# A Nanobody at the Strand and Helix of an Anti-Sigma Factor Antagonist

An arginine stands on a helix at one end of this site, offering a positive charge and hydrogen bonds beside a patch of alanines and larger aliphatic residues. The target is a putative anti-sigma factor antagonist from Ilumatobacter, and the binder is a nanobody.

Target sequence: MREPSGQLDLEIVVRGEIGHPRAELRVAGEFDRLQVGRFDKAATALSEAIEQLTVDLSRTTIIDSAALGSLVRLRHALDRRGCTLRVVVATPFQETVLRVSGLFDFLGVEVGDRP

Starting nanobody: QVQLVESGGGLVQAGASLRLSCAASGSTSNIRIIKTGWYRQAPGKQRELVAAILGDGGLKNYADSVKGRFTISRDRAKNMVYLQMNSLKPEDTAVYYCNFLVLRNSNLDDSWGQGTQVTVSS

Predicted complex (target, then binder):
């Protein structure tokens, strides 16, 4: 029996006021090369109807170079649409990955409370 | 999968009204509907948002060009979404597409209808 590996769970919360919709895309589990397609599809579809997208990485256990590439591409796409991107991390591992990659400031990463 | 069928398009004169309907069918049980909306695409232009309802609270968002003239609504029991289009203008001429963004078992399903033509003559 083959067990699945590389699980990524996505949760979506819609917020905001009339005319100023916002969404939070919460990412849990392994955010890696095998899963970036699901993330990209979700982020793109949400961004079309909102003015701010928060990507909450606080429950991720893996973030690899493909995932970082996905976030960079998302930042550029949202800039073109006038949709603000926020990225939230919570653990020292997550923070370190973003800092070592050189993307912490570029992505405007915020360190949130640990769940 | 959710399948979407639009209806209600047609040819009308400027100033007239039309009501578009979108029926969702297929595997609609045990899904969370994140967004329902109407988009349009005129020849040679990019598809643009017209109106959307987001989340369970029914947060509505309209393109500036249609505010005050178009109203989006939904019937959750029938999985229907509607677009009431009043005071139609020639610039509203486009193919109108219904869109449902649904979450099923942590997977997003971004479903689109085939479109219904709206033509507004001057």
């Amino acid at each position: 029996m083959r067990e699945p590996s590389g699980q990524l769970d996505l949760e979506i919360v819609v917020r905001g006021e009339i005319g100023h919709p916002r969404a939070e895309l919460r990412v849990a589990g392994e955010f890696d090369r095998l899963q970036v397609g699901r993330f990209d599809k979700a982020a793109t579809a949400l961004s079309e109807a909102i003015e701010q997208l928060t990507v909450d990485l606080s429950r991720t256990t893996i973030i690899d170079s493909a995932a970082l590439g996905s976030l960079v591409r998302l930042r550029h796409a949202l800039d073109r649409r006038g949709c603000t991107l926020r990225v939230v991390v919570a653990t020292p591992f997550q923070e370190t990955v973003l800092r070592v990659s050189g993307l912490f400031d570029f992505l405007g990463v915020e360190v949130g409370d640990r769940p | 999968q959710v399948q979407l069928v639009e209806s209600g398009g047609g040819l009308v004169q400027a100033g007239a009204s039309l009501r578009l309907s979108c029926a969702a069918s297929g595997s609609t049980s045990n899904i969370r509907i994140i967004k329902t909306g109407w988009y349009r695409q005129a020849p040679g232009k990019q598809r643009e948002l017209v109106a959307a309802i987001l989340g369970d609270g029914g947060l509505k968002n309209y393109a500036d060009s249609v505010k005050g003239r178009f109203t989006i609504s939904r019937d959750r029991a029938k999985n229907m979404v509607y677009l009431q289009m009043n005071s139609l203008k020639p610039e509203d001429t486009a193919v109108y597409y219904c869109n449902f963004l649904v979450l099923r078992n942590s997977n997003l399903d971004d479903s689109w209808g085939q479109g219904t033509q709206v033509t507004v003559s001057s």

All structures here are modeled, and every statement about binding is a prediction drawn from them, not a measurement. Numbering runs sequentially along each chain and follows no antibody scheme. Each variant is made from, and compared with, the best design so far, called the reference.

At the start, the binder's Arg32, Ile34 and Leu108 gather around Ile12 on a target strand. Binder Lys35 and Leu101 meet the target helix around Ala45, while binder Ser106 and Asn107 hydrogen-bond to the target's arginine, Arg38. In CDR2, Leu54, Leu59 and Asn61 rest against target Pro21.

## The CDR3 tip and the CDR2 flank

Ser106Arg, in CDR3, underperforms in silico. The serine bonds to target Arg38 through its backbone, but the variant has no reliably modeled pose, so its contacts are unknown. Repulsion between the two arginines is a possible cause in this version of the loop.

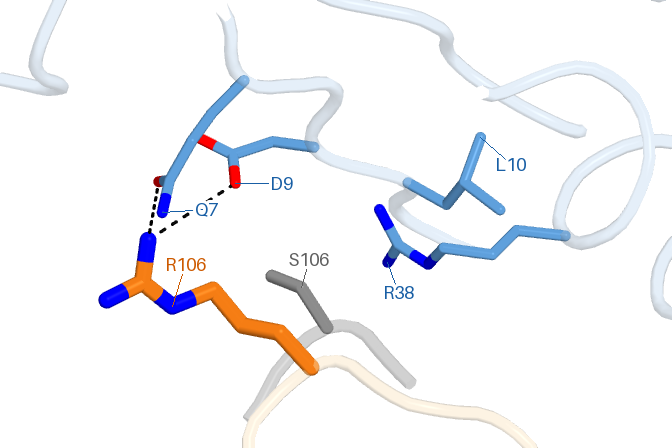
Ser106Arg near target Asp9, Leu10 and Arg38, with the old side chain gray, the new one orange and target residues blue. Here and below, any dashes link polar atoms that lie close in one sampled model; the text goes by what most predictions agree on, which may be fewer bonds.

Leu59Ile, in CDR2, leaves predicted affinity about the same and is not kept. Leucine lies against target Gly16, Glu17, Ile18 and Pro21. Isoleucine keeps the proline but shifts to target Val14 and Arg15, and binder Lys60 gains a backbone hydrogen bond with target Gly19. The exchange appears even.

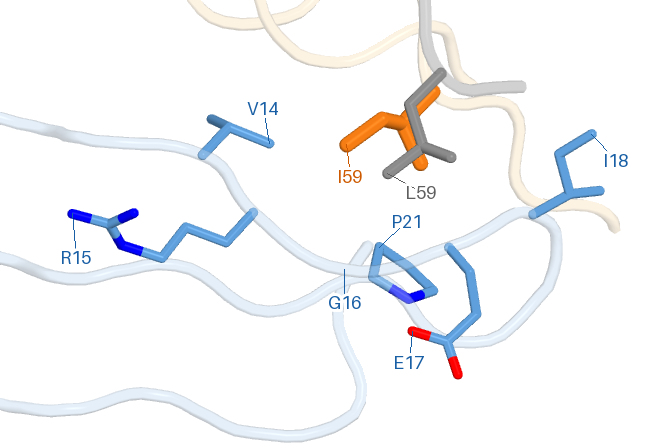
Leu59Ile beside target Val14 through Ile18 and Pro21.

With Ser106Val/Asn107Gln, predicted affinity decreases. Both original residues hydrogen-bond to target Arg38, and their replacements cannot be placed with confidence. A branched valine or a longer amide could disturb that geometry, but their effects are not separated.

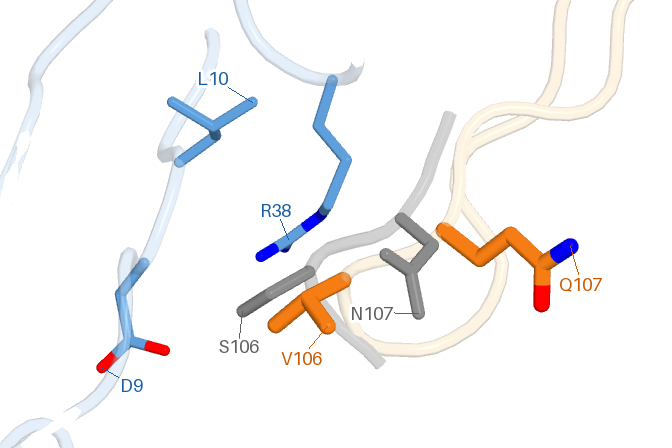
Ser106Val/Asn107Gln with target Asp9, Leu10 and Arg38.

Gly55Met/Asp110Phe is expected to be a much weaker binder. In the reference, Gly55 of CDR2 only grazes target Val14, and Asp110 of CDR3 grazes target Lys41 and Ala45. Both mutations add hydrophobic bulk, but no dependable pose shows where it goes.

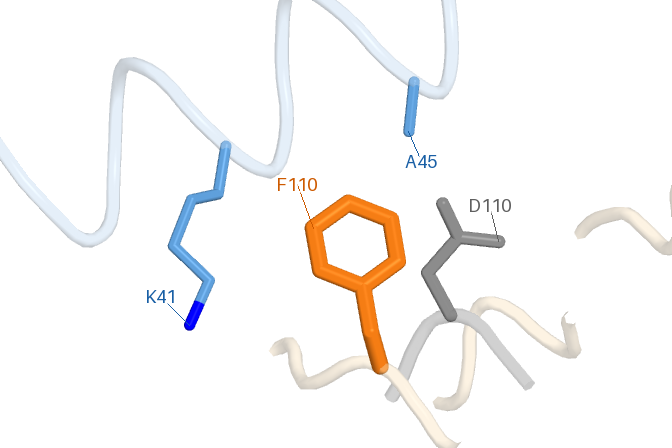
Asp110Phe beside target Lys41 and Ala45.

Leu103Gln/Asn107Asp, in CDR3, outperforms in silico and becomes the reference. Where leucine hardly reaches target Leu10, glutamine hydrogen-bonds to that residue's backbone. Aspartate turns the hydrogen bond with target Arg38 into a salt bridge. Each gives a polar target group a complementary partner, and either or both may account for the gain.

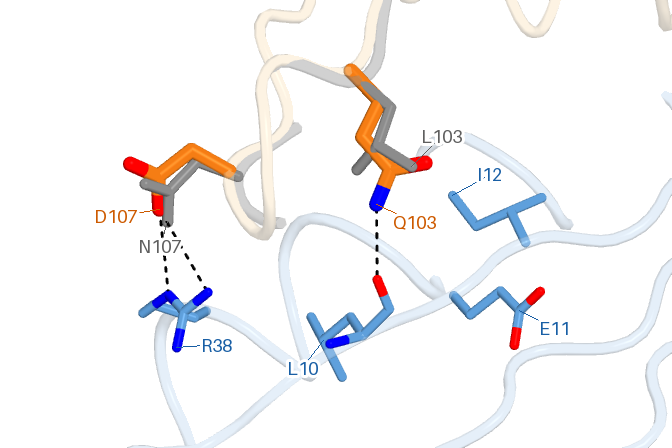
Leu103Gln/Asn107Asp with target Leu10, Glu11, Ile12 and Arg38.

Predicted affinity decreases with Leu59Ile/Ser106Asp. Position 59 trades target Glu17 for target Val14 and Arg15. Asp106 keeps the backbone bond to target Arg38 but loses serine's additional bond to it, and lies against target Asp9. Since Leu59Ile alone was neutral earlier, these neighboring negative charges are the likelier cause.

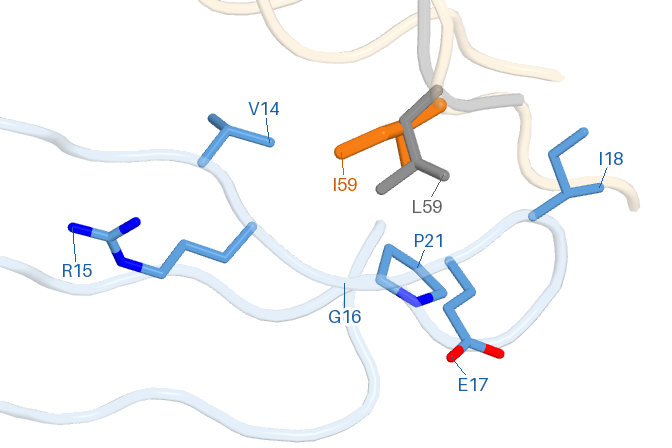
Leu59Ile with target Val14, Arg15, Glu17 and Pro21.

Leu59Ile/Leu101Ile underperforms by a wide margin in silico. The reference leucines cover target Glu17 and Pro21, and target Ala45 and Leu46, respectively; the variant's pose is uncertain. Given the earlier tolerance at 59, suspicion falls on Ile101, whose branch near the backbone may fit poorly against the helix.

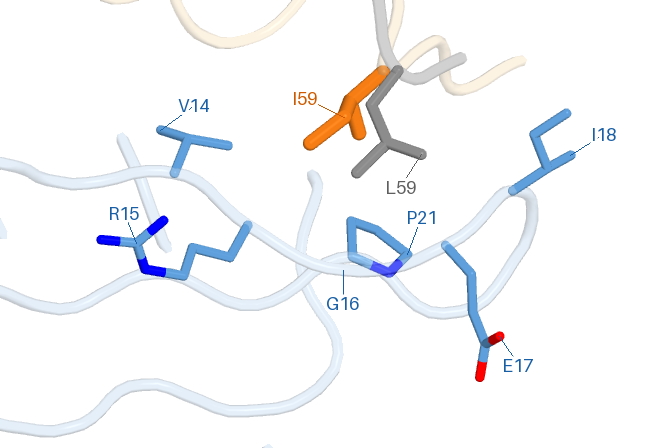
Leu59Ile near target Gly16, Glu17, Ile18 and Pro21.

## Between the strand and the helix

Asp110Glu makes no appreciable difference to predicted affinity, and the reference stands. Either acid merely brushes target Ala45. Elsewhere, binder Leu54 reaches target Ile50 and binder Gln103 bonds to the backbone of target Ile12, without evident benefit.

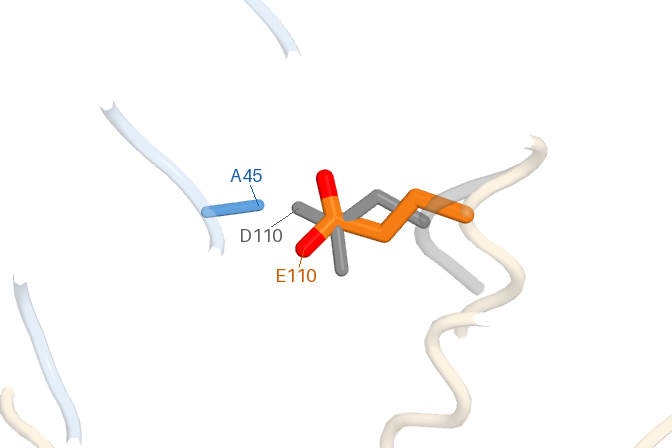
Asp110Glu beside target Ala45.

Leu108Ile is expected to be a stronger binder and is carried forward. Both isomers span target Ile12 on the strand and Ala42 on the helix, while binder Gln103 gains a bond to the Ile12 backbone. That bond also appears in the preceding, neutral variant, so a better nonpolar fit may matter more, though the contacts do not establish it.

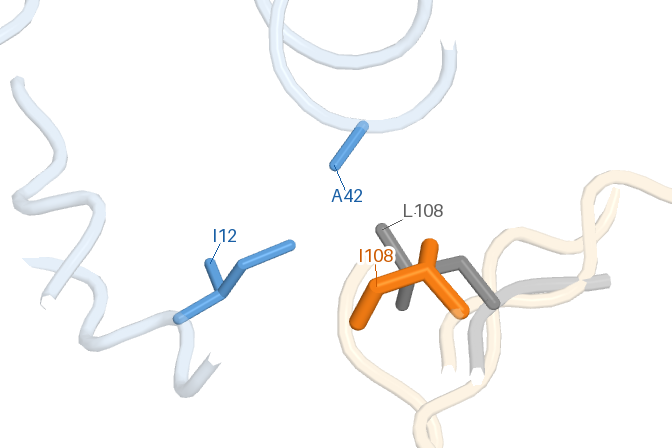
Leu108Ile with target Ile12 and Ala42.

Ser106Arg, made on this reference, increases predicted affinity and is kept. Serine touches target Asp9 and bonds through its backbone to target Arg38. Arginine keeps the Asp9 contact, adds a salt bridge there, and pairs its backbone with that of target Leu10 instead. Binder Gln103 also settles against target Glu11. The same mutation underperformed in the starting design; plausibly the binder's Asp107 now offsets the nearby positive charge, or the other CDR3 changes reposition the loop.

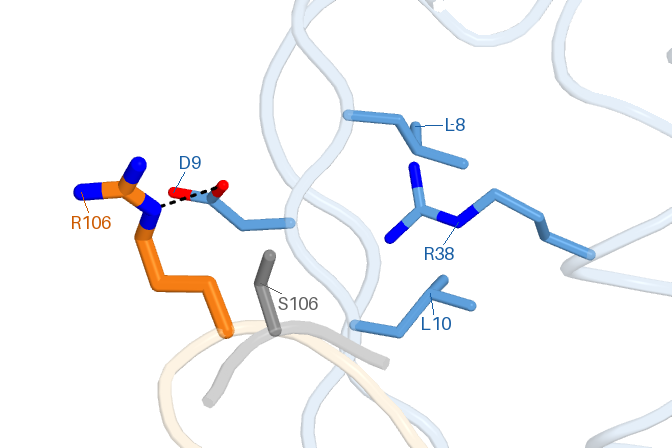
Ser106Arg with target Leu8, Asp9, Leu10 and Arg38.

With Gly58Ile/Leu101Phe, predicted affinity decreases sharply. Position 58 scarcely meets target Ile18 before or after. Phenylalanine extends leucine's reach from target Ala45 and Leu46 to Ile12 and Ala42, but binder Leu54, Leu59 and Gln103 lose their hold on target Ile50, Ile18 and Glu11, respectively. The ring may wedge the surfaces apart.

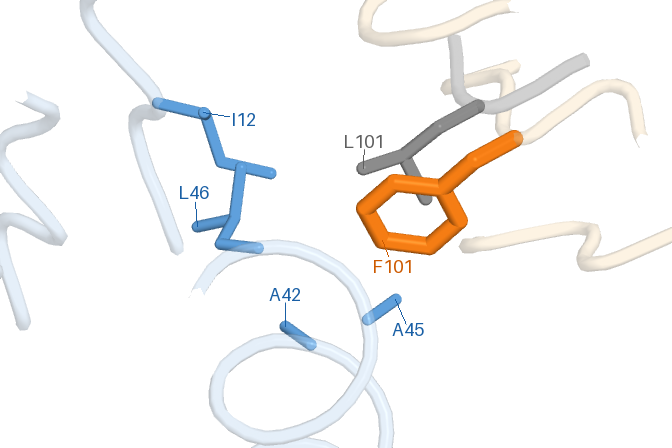
Leu101Phe among target Ile12, Ala42, Ala45 and Leu46.

Leu54Phe performs on a par with the reference in silico and is not adopted. The ring keeps leucine's contacts with target Val14, Pro21 and Ile50 and adds target Ala49. Binder Leu59 also reaches target Arg15, and binder Lys60 pairs backbones with target Gly19. This patch seems to accept bulk without rewarding it.

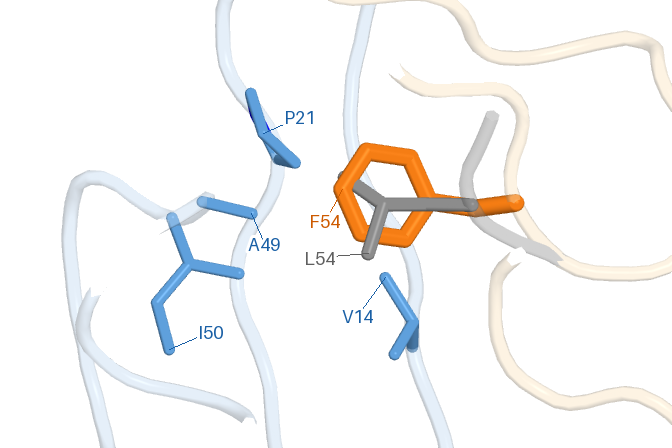
Leu54Phe with target Val14, Pro21, Ala49 and Ile50.

Arg32Asp/Ile34Phe, in CDR1, is expected to be a far weaker binder. Arginine's hydrogen bond to the backbone of target Ile12 disappears, and the short aspartate finds no lasting partner. Phenylalanine still rests on Ile12, as isoleucine did. The disturbance reaches CDR3, where Gln103 loses target Glu11 and Ile12, and Arg106 loses its bond to target Leu10. The two loops may depend on each other to hold the strand.

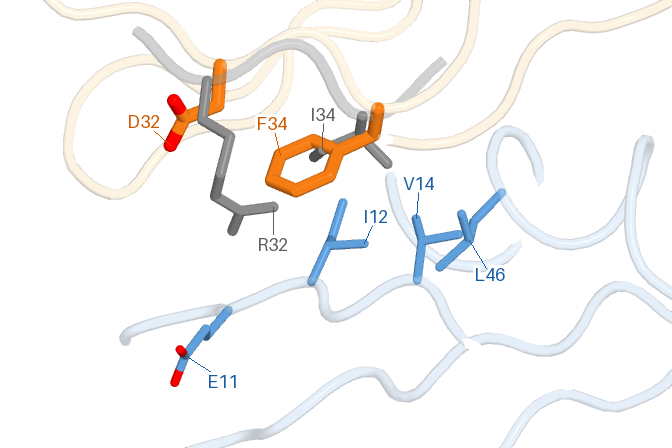
Arg32Asp/Ile34Phe with target Glu11, Ile12, Val14 and Leu46.

Predicted affinity increases with Gly57Lys/Asp110Glu, which becomes the reference. Neither glycine nor lysine at 57, in CDR2, makes a steady contact in this comparison, and position 110 still only skims target Ala45. Binder Leu54 even loses target Pro21 and Ile50. These contacts do not explain the gain.

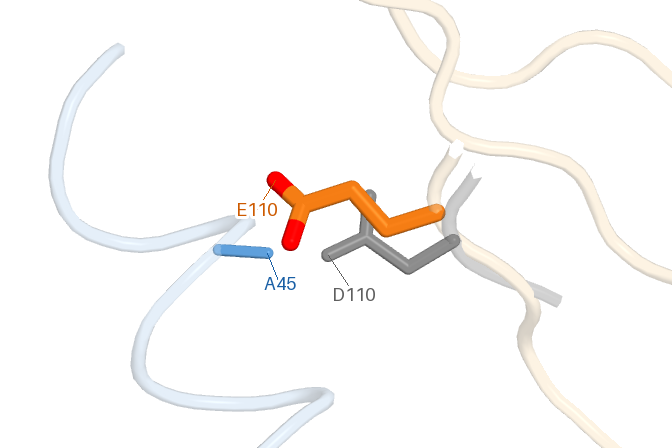
Asp110Glu next to target Ala45.

Leu101Phe, on its own, greatly underperforms in silico. The ring again adds target Ile12 and Ala42 to leucine's contacts, while binder Gln103 loses target Glu11 and binder Arg106 loses its backbone pairing with target Leu10. This mutation is therefore enough for a large predicted loss, probably because its bulk displaces CDR3 along the strand.

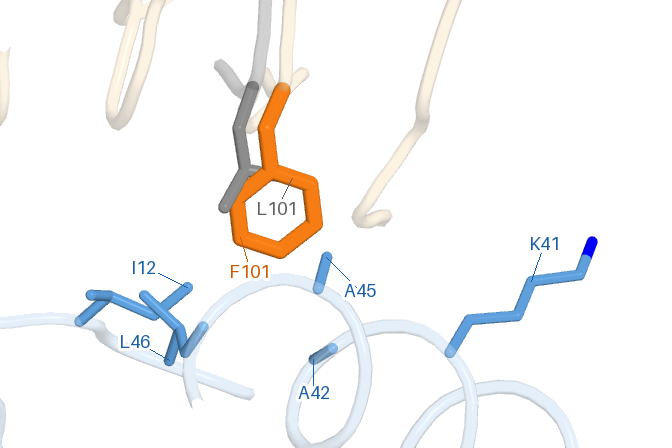
Leu101Phe with target Ile12, Lys41, Ala42, Ala45 and Leu46.

## The helix end and the strand backbone

Ala52Val/Asn61Thr, in CDR2, outperforms the reference in silico and replaces it. Position 52 stays at the fringe of target Ala49. Threonine preserves asparagine's hydrogen bond to the Ala49 backbone and leans on that residue instead of target Pro21. In the binder's framework, Leu49 gains contact with target Glu48 as Tyr39 loses its packing and hydrogen bond there; binder Ile108 also reaches target Glu11. Small branched side chains may suit the helix end, though neither is tested alone.

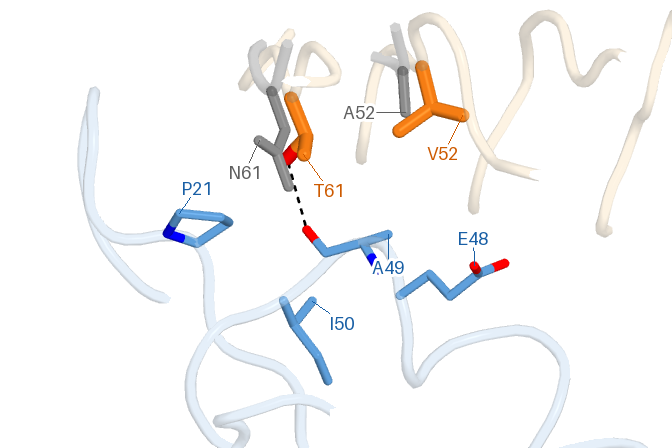
Ala52Val/Asn61Thr with target Pro21, Glu48, Ala49 and Ile50.

Leu101Met/Asp107Glu is expected to be a weaker binder. Methionine adds target Ile12 and Ala42 to leucine's contacts, glutamate keeps the salt bridge with target Arg38, and binder Glu110 closes on target Ala45. No lost contact explains the result, but either longer side chain might fit with more strain.

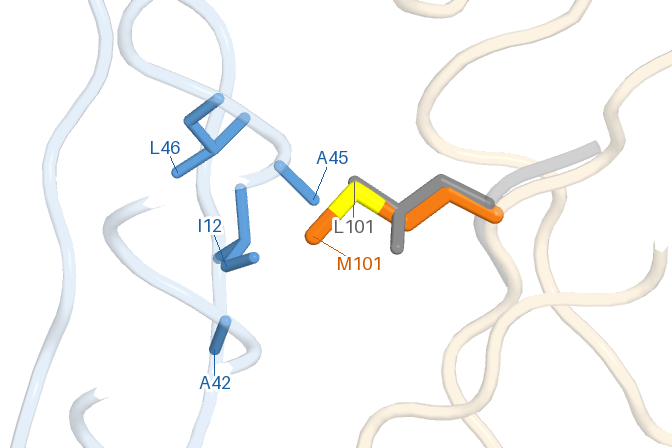
Leu101Met among target Ile12, Ala42, Ala45 and Leu46.

Ile34Phe/Arg106Asn decreases predicted affinity steeply. Position 34 stays on target Ile12 and position 106 on target Asp9, but the Asn106 backbone bonds to target Arg38 in place of Leu10. Binder Arg32 loses its bond to target Ile12, and binder Leu54 leaves target Val14. At target Glu48, a hydrogen bond from binder Tyr39 replaces packing by binder Leu49. Both variants containing Phe34 lose bonds to the strand, which suggests crowding without isolating it.

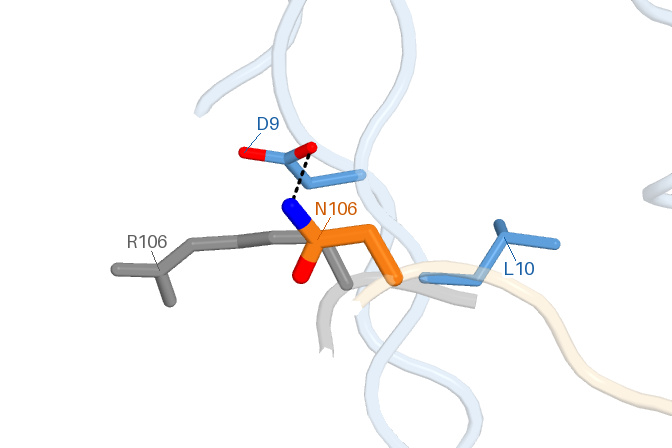
Arg106Asn beside target Asp9 and Leu10.

Lys35Met/Gln103Asn underperforms in silico. Methionine lies against target Leu46 but cannot replace lysine's hydrogen bond to the backbone of target Ala45. The shorter asparagine retains target Glu11 and Ile12 but drops the bond to target Leu10. A new salt bridge from binder Arg32 to target Glu11 apparently does not compensate.

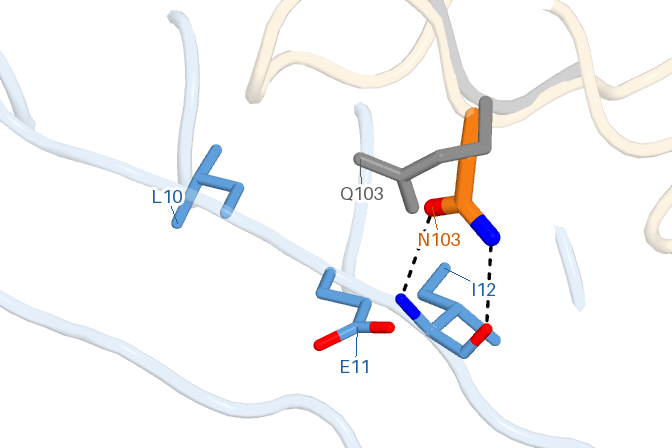
Gln103Asn with target Leu10, Glu11 and Ile12.

## The interface as a whole

The best design carries Ala52Val/Gly57Lys/Asn61Thr/Leu103Gln/Ser106Arg/Asn107Asp/Leu108Ile/Asp110Glu. It is expected to be a much stronger binder than the start, and its interface is modeled with confidence. In this model, binder Lys57 hydrogen-bonds to the backbone of target Gly16, and binder Arg106 rests on target Asp9 without the earlier salt bridge.

Final nanobody: QVQLVESGGGLVQAGASLRLSCAASGSTSNIRIIKTGWYRQAPGKQRELVAVILGDKGLKTYADSVKGRFTISRDRAKNMVYLQMNSLKPEDTAVYYCNFLVQRNRDIDESWGQGTQVTVSS

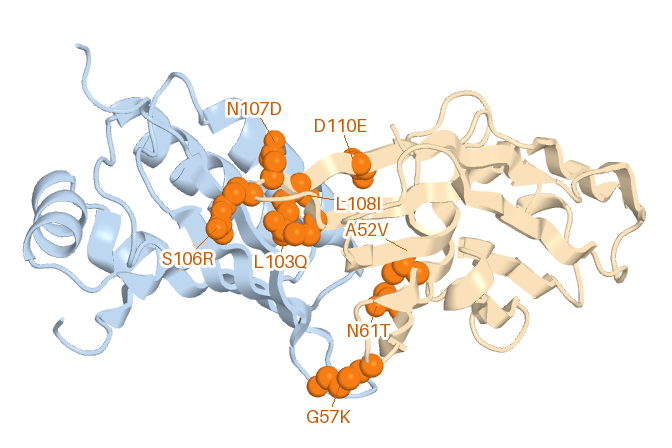
The final complex, with the target pale blue, the binder pale orange and side chains that differ from the start as orange spheres.

The predictions favor a binder that hydrogen-bonds to the target's backbone. Its Arg32, Gln103 and the main chain of Arg106 hold the strand at target Leu10 and Ile12, while its Lys35 and Thr61 hold the helix at target Ala45 and Ala49. They favor aspartate at 107 opposite target Arg38, and arginine at 106 once the neighboring CDR3 mutations are in place.

For packing, they favor medium aliphatic side chains: binder Ile34 and Ile108 on target Ile12, binder Leu101 on the helix, and binder Leu54 and Leu59 around target Pro21, where some variation is tolerated. The clearest thing to avoid is phenylalanine at 101. Paired mutations also cast doubt on other replacements there, on a ring at 34, and on an acid at 32 or 106. In these models, extra contact does not make up for loosening the hydrogen bonds along the strand.